The target was the Lrp/AsnC ligand binding domain-containing protein from Shimia.

Target sequence: MSTCVFIQIRCRPGTTYRVAEEIALKEIHSELFSTSGEYDLLMKLYIPKDADVGKYINEKLLDIDGIERTLTTLTFKAF

Starting nanobody, numbered sequentially along the chain: QVQLVESGGGLVQAGGSLRLSCAASGRISSLYYMGWFRQAQGKEREFVATIDLSSGDTYYTNSVKGRFTISRDDATNTVYLQMNSLKPEDTAIYYCAAHAGSPYDSGIFRGNYDYWGQGTQVTVSS

A model of the two together, with the target as the first chain:
């Protein structure tokens, strides 16, 4: 069983497609969208139930150049 | 508000060791990460290491893995960077930084920190 999280990613100007491509090549996400507003990308991913959420995310995203900040939304129940 | 004071910089020969300290004061209960960045003359500031203050998990840039160790002392609110096997390319001003925004912000590897120290010079001679 996995924990579903959503991550909004704000990218440095001009880097959004490169960041998205790198996320896709690393096969991090289940879904990835470009978005309007304060953030540039919305990523949905599943984290193994027993994994440390923060560590899992940090280890996946640490090496991706172009990320300025992220906002992670944890989920608890699907309806 | 948080104040950060670095110490421990200096001149050392290649292959030597230094330990940097960063003492935090103020509203430190709101901090999620403390870490180190460095800036060599003529270059951009780069990420070195950071520690998650709740879990104790540590993260390092590739060029320092195996040589540098970040640690903390909760009793004194101090974070340390133990630097071993130093190379001339480690020469830089080292800055302590603290992040209070969110425990889940991957911008912490690109300098998205709320508080910064004044820096301490590390010089590694050949």
């Amino acid at each position: 069983m996995s924990t579903c999280v959503f991550i909004q990613i704000r990218c440095r100007p001009g880097t959004t497609y490169r960041v998205a491509e790198e996320i896709a090549l690393k096969e991090i996400h289940s879904e990835l969208f470009s978005t309007s507003g304060e953030y540039d990308l919305l990523m949905k991913l599943y984290i193994p139930k027993d994994a440390d959420v923060g560590k899992y995310i940090n280890e996946k995203l640490l090496d991706i150049d172009g990320i300025e900040r992220t906002l992670t939304t944890l989920t608890f129940k699907a309806f | 508000q948080v104040q950060l004071v670095e110490s421990g910089g200096g001149l050392v020969q290649a292959g030597g060791s230094l330990r940097l300290s960063c003492a935090a004061s103020g509203r430190i209960s709101s901090l999620y990460y403390m870490g180190w960045f460095r800036q060599a003359q003529g270059k951009e500031r780069e990420f070195v290491a950071t520690i998650d203050l709740s879990s104790g998990d540590t993260y390092y840039t590739n060029s320092v893995k195996g040589r540098f160790t970040i640690s903390r002392d909760d009793a004194t609110n101090t974070v340390y960077l133990q630097m071993n096997s130093l190379k001339p390319e480690d020469t830089a001003i080292y800055y302590c930084a603290a992040h209070a925004g969110s425990p889940y912000d991957s911008g912490i590897f690109r300098g998205n920190y709320d508080y910064w120290g004044q820096g301490t010079q590390v010089t590694v001679s050949s």

All structures and binding outcomes here were predicted by computation, and none has been measured.

The first round swapped G107E in the binder's CDR3, and computed binding fell sharply from that of the starting design, the incumbent. G107 had only grazed the target's E68, R69 and T70, and the variant could not be placed with confidence. Glycine fits tight spaces and unusual backbone angles, so glutamate may have crowded or strained the loop, besides bringing a negative charge near E68.

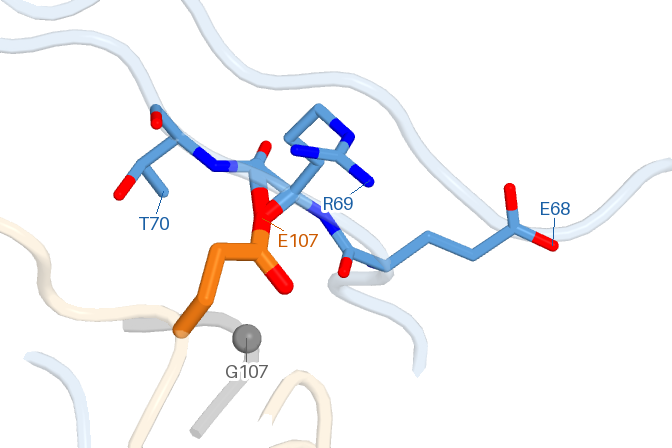
The binder's G107E is shown near target E68, R69 and T70, with the old side chain gray, the new one orange and target residues blue. Only one of the repeated predictions is pictured each time, with dashes for its possible hydrogen bonds; the text goes by what most predictions agree on, which may be fewer bonds.

Round two combined Y59V in CDR2 with D105Y and F109L in CDR3, for a predicted loss. The binder's Y59 had rested against target K55, N58, E59 and L62, and its F109 against N58 and L62. Its D105 had leaned on target R69 and hydrogen-bonded to the backbone of T70. Two aromatic rings gave way to smaller groups and a carboxylate disappeared, but with no reliable pose the blame could not be divided.

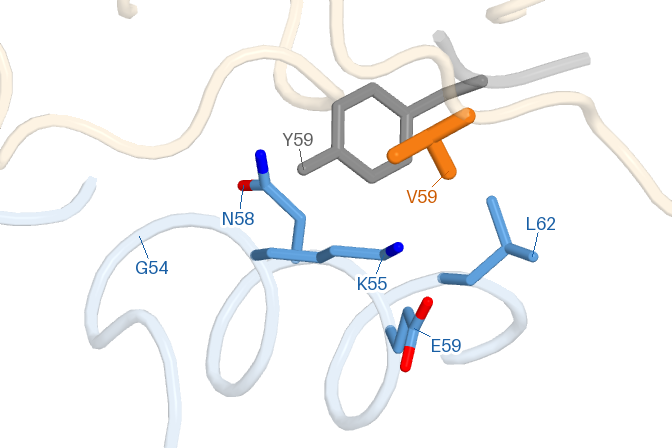
Y59V is shown with target G54, K55, N58, E59 and L62.

Round three tried Y59I, S106P and F109I, and computed binding went far down. The binder's S106, in CDR3, had touched target L61 and made a backbone hydrogen bond to T70. Proline restricts the backbone and has no amide hydrogen to donate, while isoleucine cannot reproduce the flat face of a ring. Any of these could have mattered, and the resulting complex was too uncertain to tell.

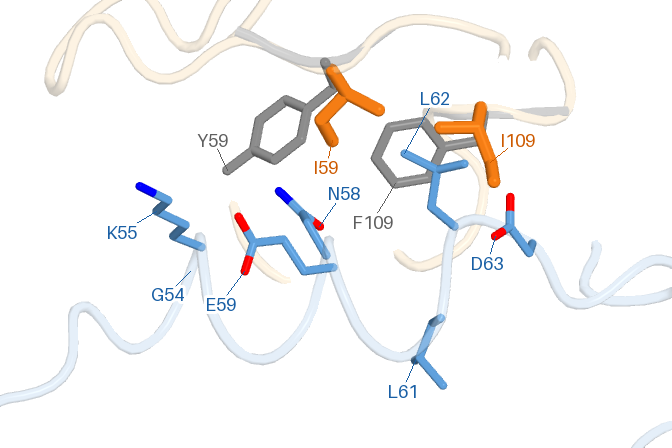
Y59I and F109I appear beside target K55, N58, E59, L61 and L62.

Y104Q, F109L and N112D, all in CDR3, brought a predicted loss in round four. The binder's Y104 had packed against target G54 and T72, with its backbone hydrogen-bonded to T70, whereas N112 had only brushed E68 and R69. No dependable pose emerged. Losing two rings plausibly cost packing, though none of the three swaps was isolated.

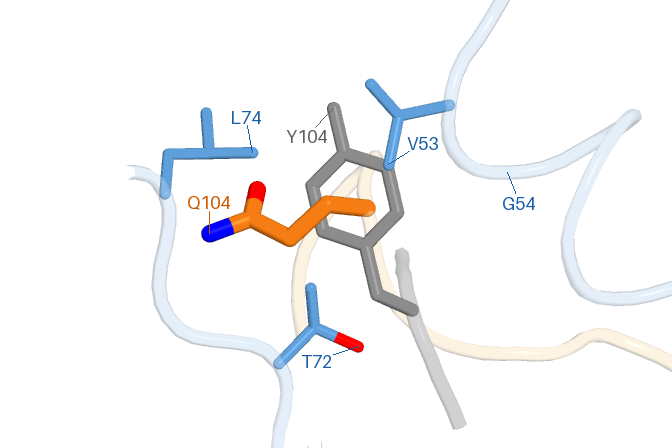
Y104Q is drawn with target V53, G54, T72 and L74.

In round five, Y59T, Y104W and R110H together produced a large predicted loss. The binder's R110, in CDR3, had formed a salt bridge with target D65 and hydrogen bonds to the backbone of L62 and I64. Histidine is shorter and mostly uncharged, so it would struggle to do both jobs. Both tyrosines changed too, however, and the model offered no trustworthy arrangement to inspect.

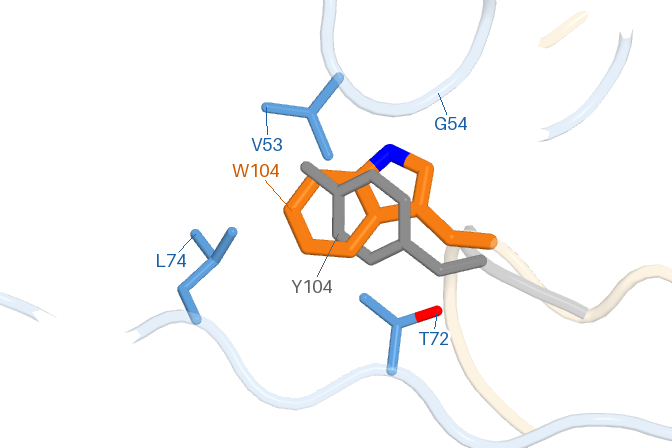
Y104W is shown among target V53, G54, T72 and L74.

Round six made Y59W alone, and computed binding dropped steeply. The tyrosine's seat on the target's helical residues K55, N58, E59 and L62 gave way to an uncertain pose. Because tryptophan is also aromatic, the result suggested that a ring was not enough here, and that tyrosine's size, shape or hydroxyl mattered.

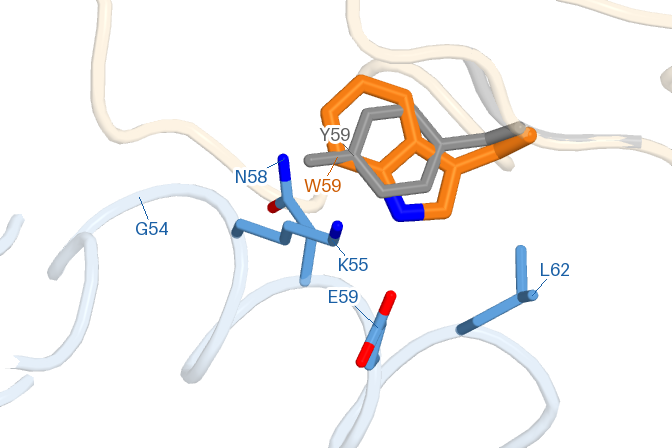
Y59W is drawn against target G54, K55, N58, E59 and L62.

A large predicted loss followed Y59R, G107N and N112S in round seven. Arginine at binder position 59 could in principle pair with target E59, but it would also lie near the positive K55, and no convincing complex was found. Binder positions 59 and 107 had each responded badly to a single swap, making either a plausible cause and leaving the effect of N112S unknown.

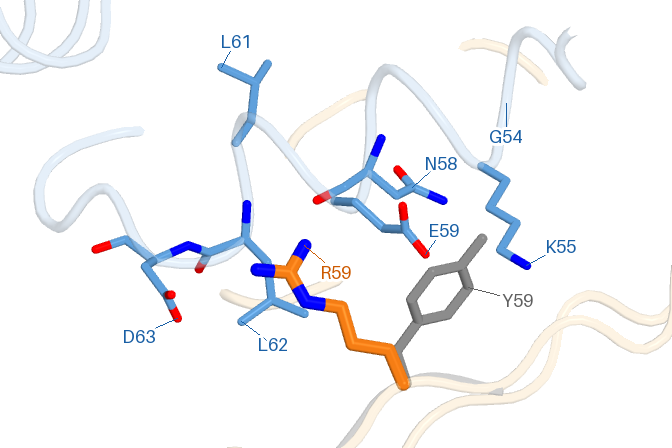
Y59R is shown with target K55, N58, E59, L62 and their neighbors.

Round eight swapped S55Y in CDR2, and computed binding went down. The binder's serine had made only glancing contact with target D52, and the tyrosine variant had no well-defined pose. So slight a contact did not explain the loss, though a bulky ring may have been hard to accommodate at this edge.

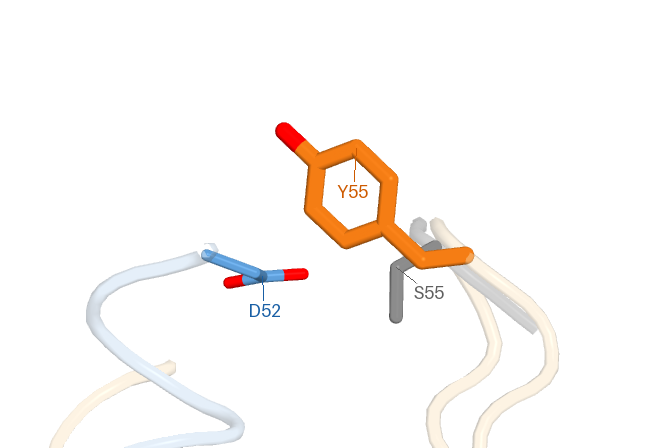
S55Y appears next to target D52.

With Y104F in round nine, computed binding stayed about the same, and the incumbent was kept. Phenylalanine packed against target G54 and T72 and retained the backbone hydrogen bond to T70, just as tyrosine had. The two residues differ only by a hydroxyl, so that group appeared dispensable.

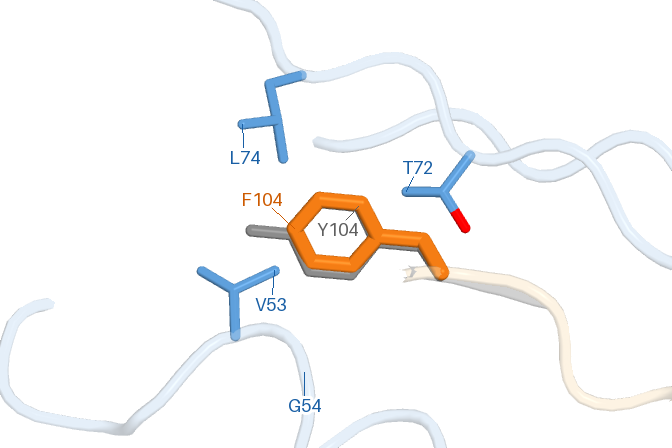
Y104F is shown with target V53, G54, T72 and L74.

Round ten tried S55Q, which left computed binding essentially level and was not carried forward. Glutamine, like serine, hardly reached target D52. Elsewhere the binder's N112 gained a hydrogen bond to target R69, without evident benefit. Position 55 thus seemed to tolerate a flexible polar side chain better than a rigid ring.

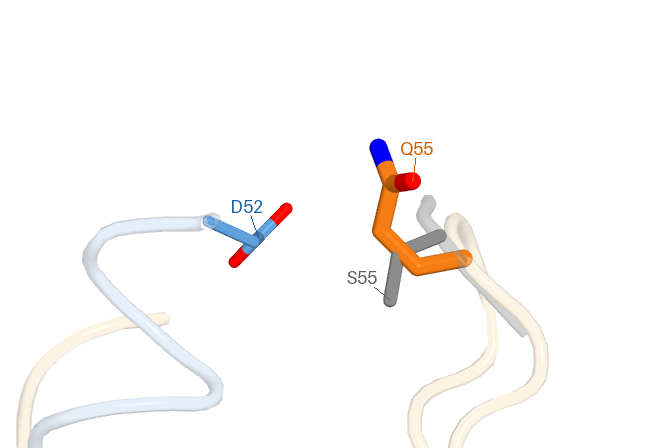
S55Q is drawn beside target D52.

D105S, in round eleven, sent computed binding sharply down. The binder's aspartate had packed on target R69 and hydrogen-bonded to the backbone of T70, and with serine the pose became unreliable. Serine can also form hydrogen bonds, but it is shorter and neutral, so aspartate's reach or charge probably helped hold CDR3 against this strand.

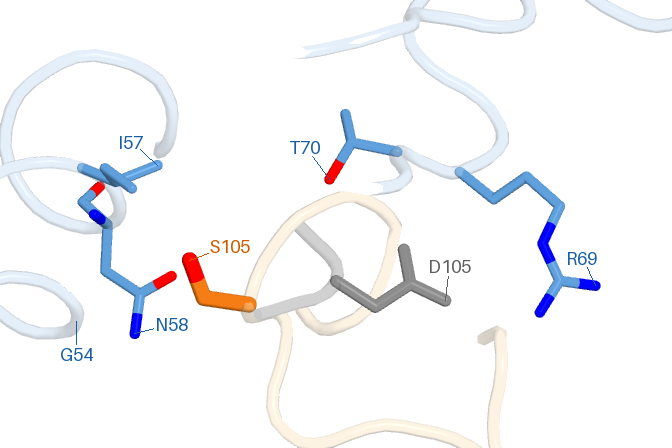
D105S is shown with target G54, I57, N58, R69 and T70.

Round twelve made Y104P, at a large predicted loss. Proline removed the aromatic ring that had lain on target G54 and T72, and it constrained a piece of binder backbone that had bonded to T70. No firm pose remained, and both changes may have contributed.

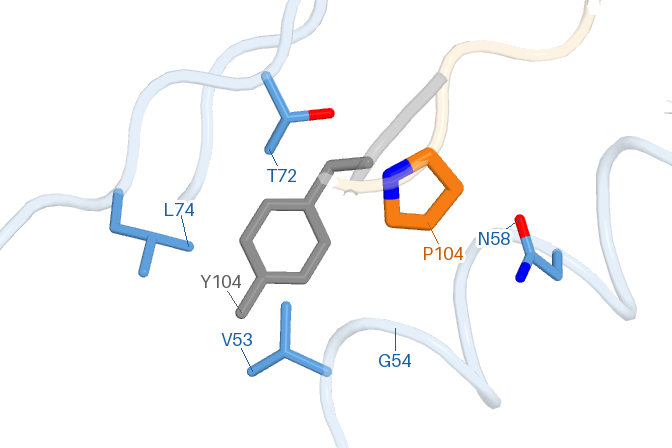
Y104P appears with target V53, G54, N58, T72 and L74.

Y104S in round thirteen also gave a predicted loss, though a smaller one than proline. Serine could still offer an ordinary backbone to target T70, but had little bulk to lay on G54 and T72, and its complex was uncertain. Set beside the harmless swap to phenylalanine, this pointed to the ring as the useful part of the binder's Y104.

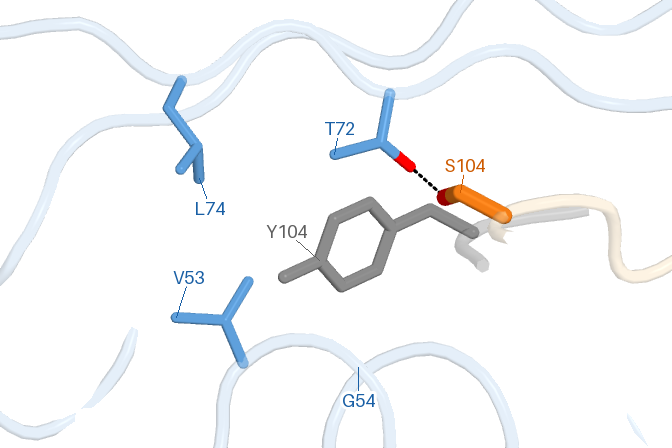
Y104S is drawn among target V53, G54, T72 and L74.

Round fourteen swapped S106N, and the large predicted gain made this variant the incumbent. Serine had touched target L61 and bonded to T70 through its backbone, whereas asparagine both packed on T70 and hydrogen-bonded to it. The pose shifted as well. The binder's Y104 gained packing on target L74, D105 bonded to the backbone of T72, and the backbone of G107 bonded to N58. In exchange, Y104 gave up target G54 and its backbone bond to T70, and the binder's D57 left target K55. The gain probably reflected this reseating along the target's strand more than any one bond.

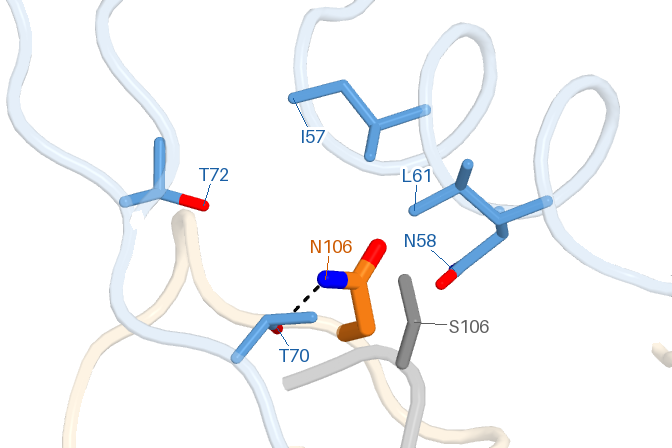
S106N is shown with target I57, N58, L61, T70 and T72.

In round fifteen, R110P lowered computed binding relative to the new incumbent. In the shifted pose, the binder's arginine had packed against target E68 and formed a salt bridge with it, despite lying near the positive R12. Proline scarcely reached E68, and the binder's N106 lost its packing on target T70. The salt bridge was apparently worth more than any relief from repulsion, although proline may also have distorted the loop. Arginine stayed.

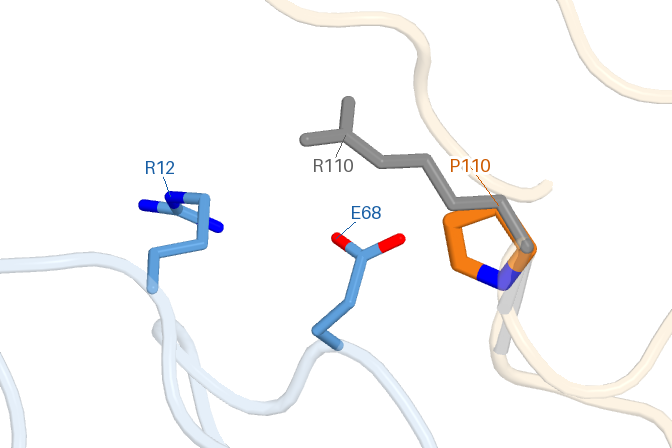
R110P is drawn with target R12 and E68.

Round sixteen applied Y32N, N106S and F109H to the S106N incumbent, and computed binding rose greatly, making this the new incumbent. Binder position 32, in CDR1, had no consistent target contact before or after. The restored S106 packed on target T70 and bonded to it through its backbone. F109 had packed on target L61, I67 and T70, and the smaller, more polar histidine kept L61 and I67. The binder's D105 also gained packing on target L71. These modest changes did not explain so large a gain, and no single swap could be credited.

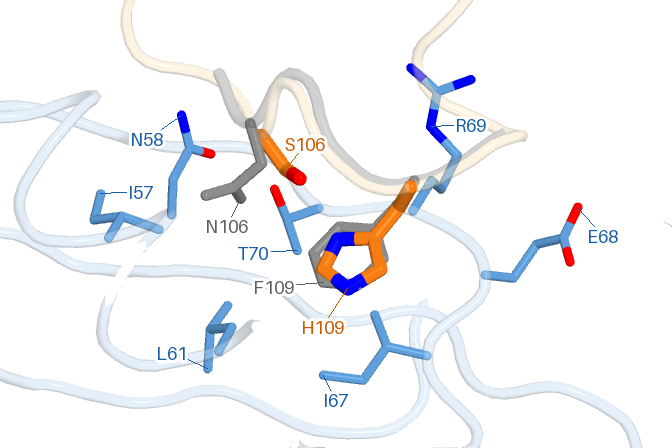
F109H and N106S are shown with target I57, N58, L61, I67, E68, R69 and T70.

That design was the best overall, with a confidently modelled interface and a large predicted gain over the start. It differed from the start only by Y32N and F109H, yet kept the new contacts that had appeared with S106N, so asparagine at 106 was not needed to hold them in this background.

Final nanobody: QVQLVESGGGLVQAGGSLRLSCAASGRISSLNYMGWFRQAQGKEREFVATIDLSSGDTYYTNSVKGRFTISRDDATNTVYLQMNSLKPEDTAIYYCAAHAGSPYDSGIHRGNYDYWGQGTQVTVSS

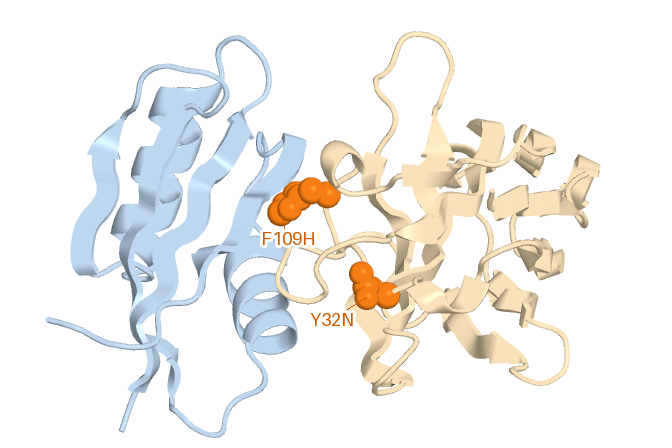
The whole final complex is shown with the target pale blue, the binder pale orange and the side chains that differ from the start as orange spheres.

The predictions favored a binder that laid CDR3 along the target's strand from E68 to L74, with many hydrogen bonds involving backbone atoms. Binder position 104 called for a tyrosine-sized ring, which finally covered target V53, T72 and L74. Position 105 favored aspartate, bonded to the target's T72 backbone, and 106 accepted serine or asparagine against T70. Glycine at 107 bonded to target N58, arginine at 110 paired with E68, and the binder's G111 and N112 extended the bonding along target E68 to T70.

The target's neighboring helical surface took mainly rings and nonpolar side chains. The binder's Y59 lay on K55 and N58, its Y33 hydrogen-bonded to N58, and its I108, H109 and framework F47 shared the hydrophobic patch of L61, L62 and I67. Of these, 33, 47 and 108 were never varied, and 109 changed only alongside other swaps.

The predictions argued against proline at binder positions 104 and 110, serine at 104 or 105, glutamate at 107, tyrosine at 55 and tryptophan at 59, though all but the swap at 110 were tried only on the starting design. No variant that replaced the binder's Y59 did well, so the computed results favored keeping that tyrosine, together with the ring, aspartate, glycine and arginine of CDR3.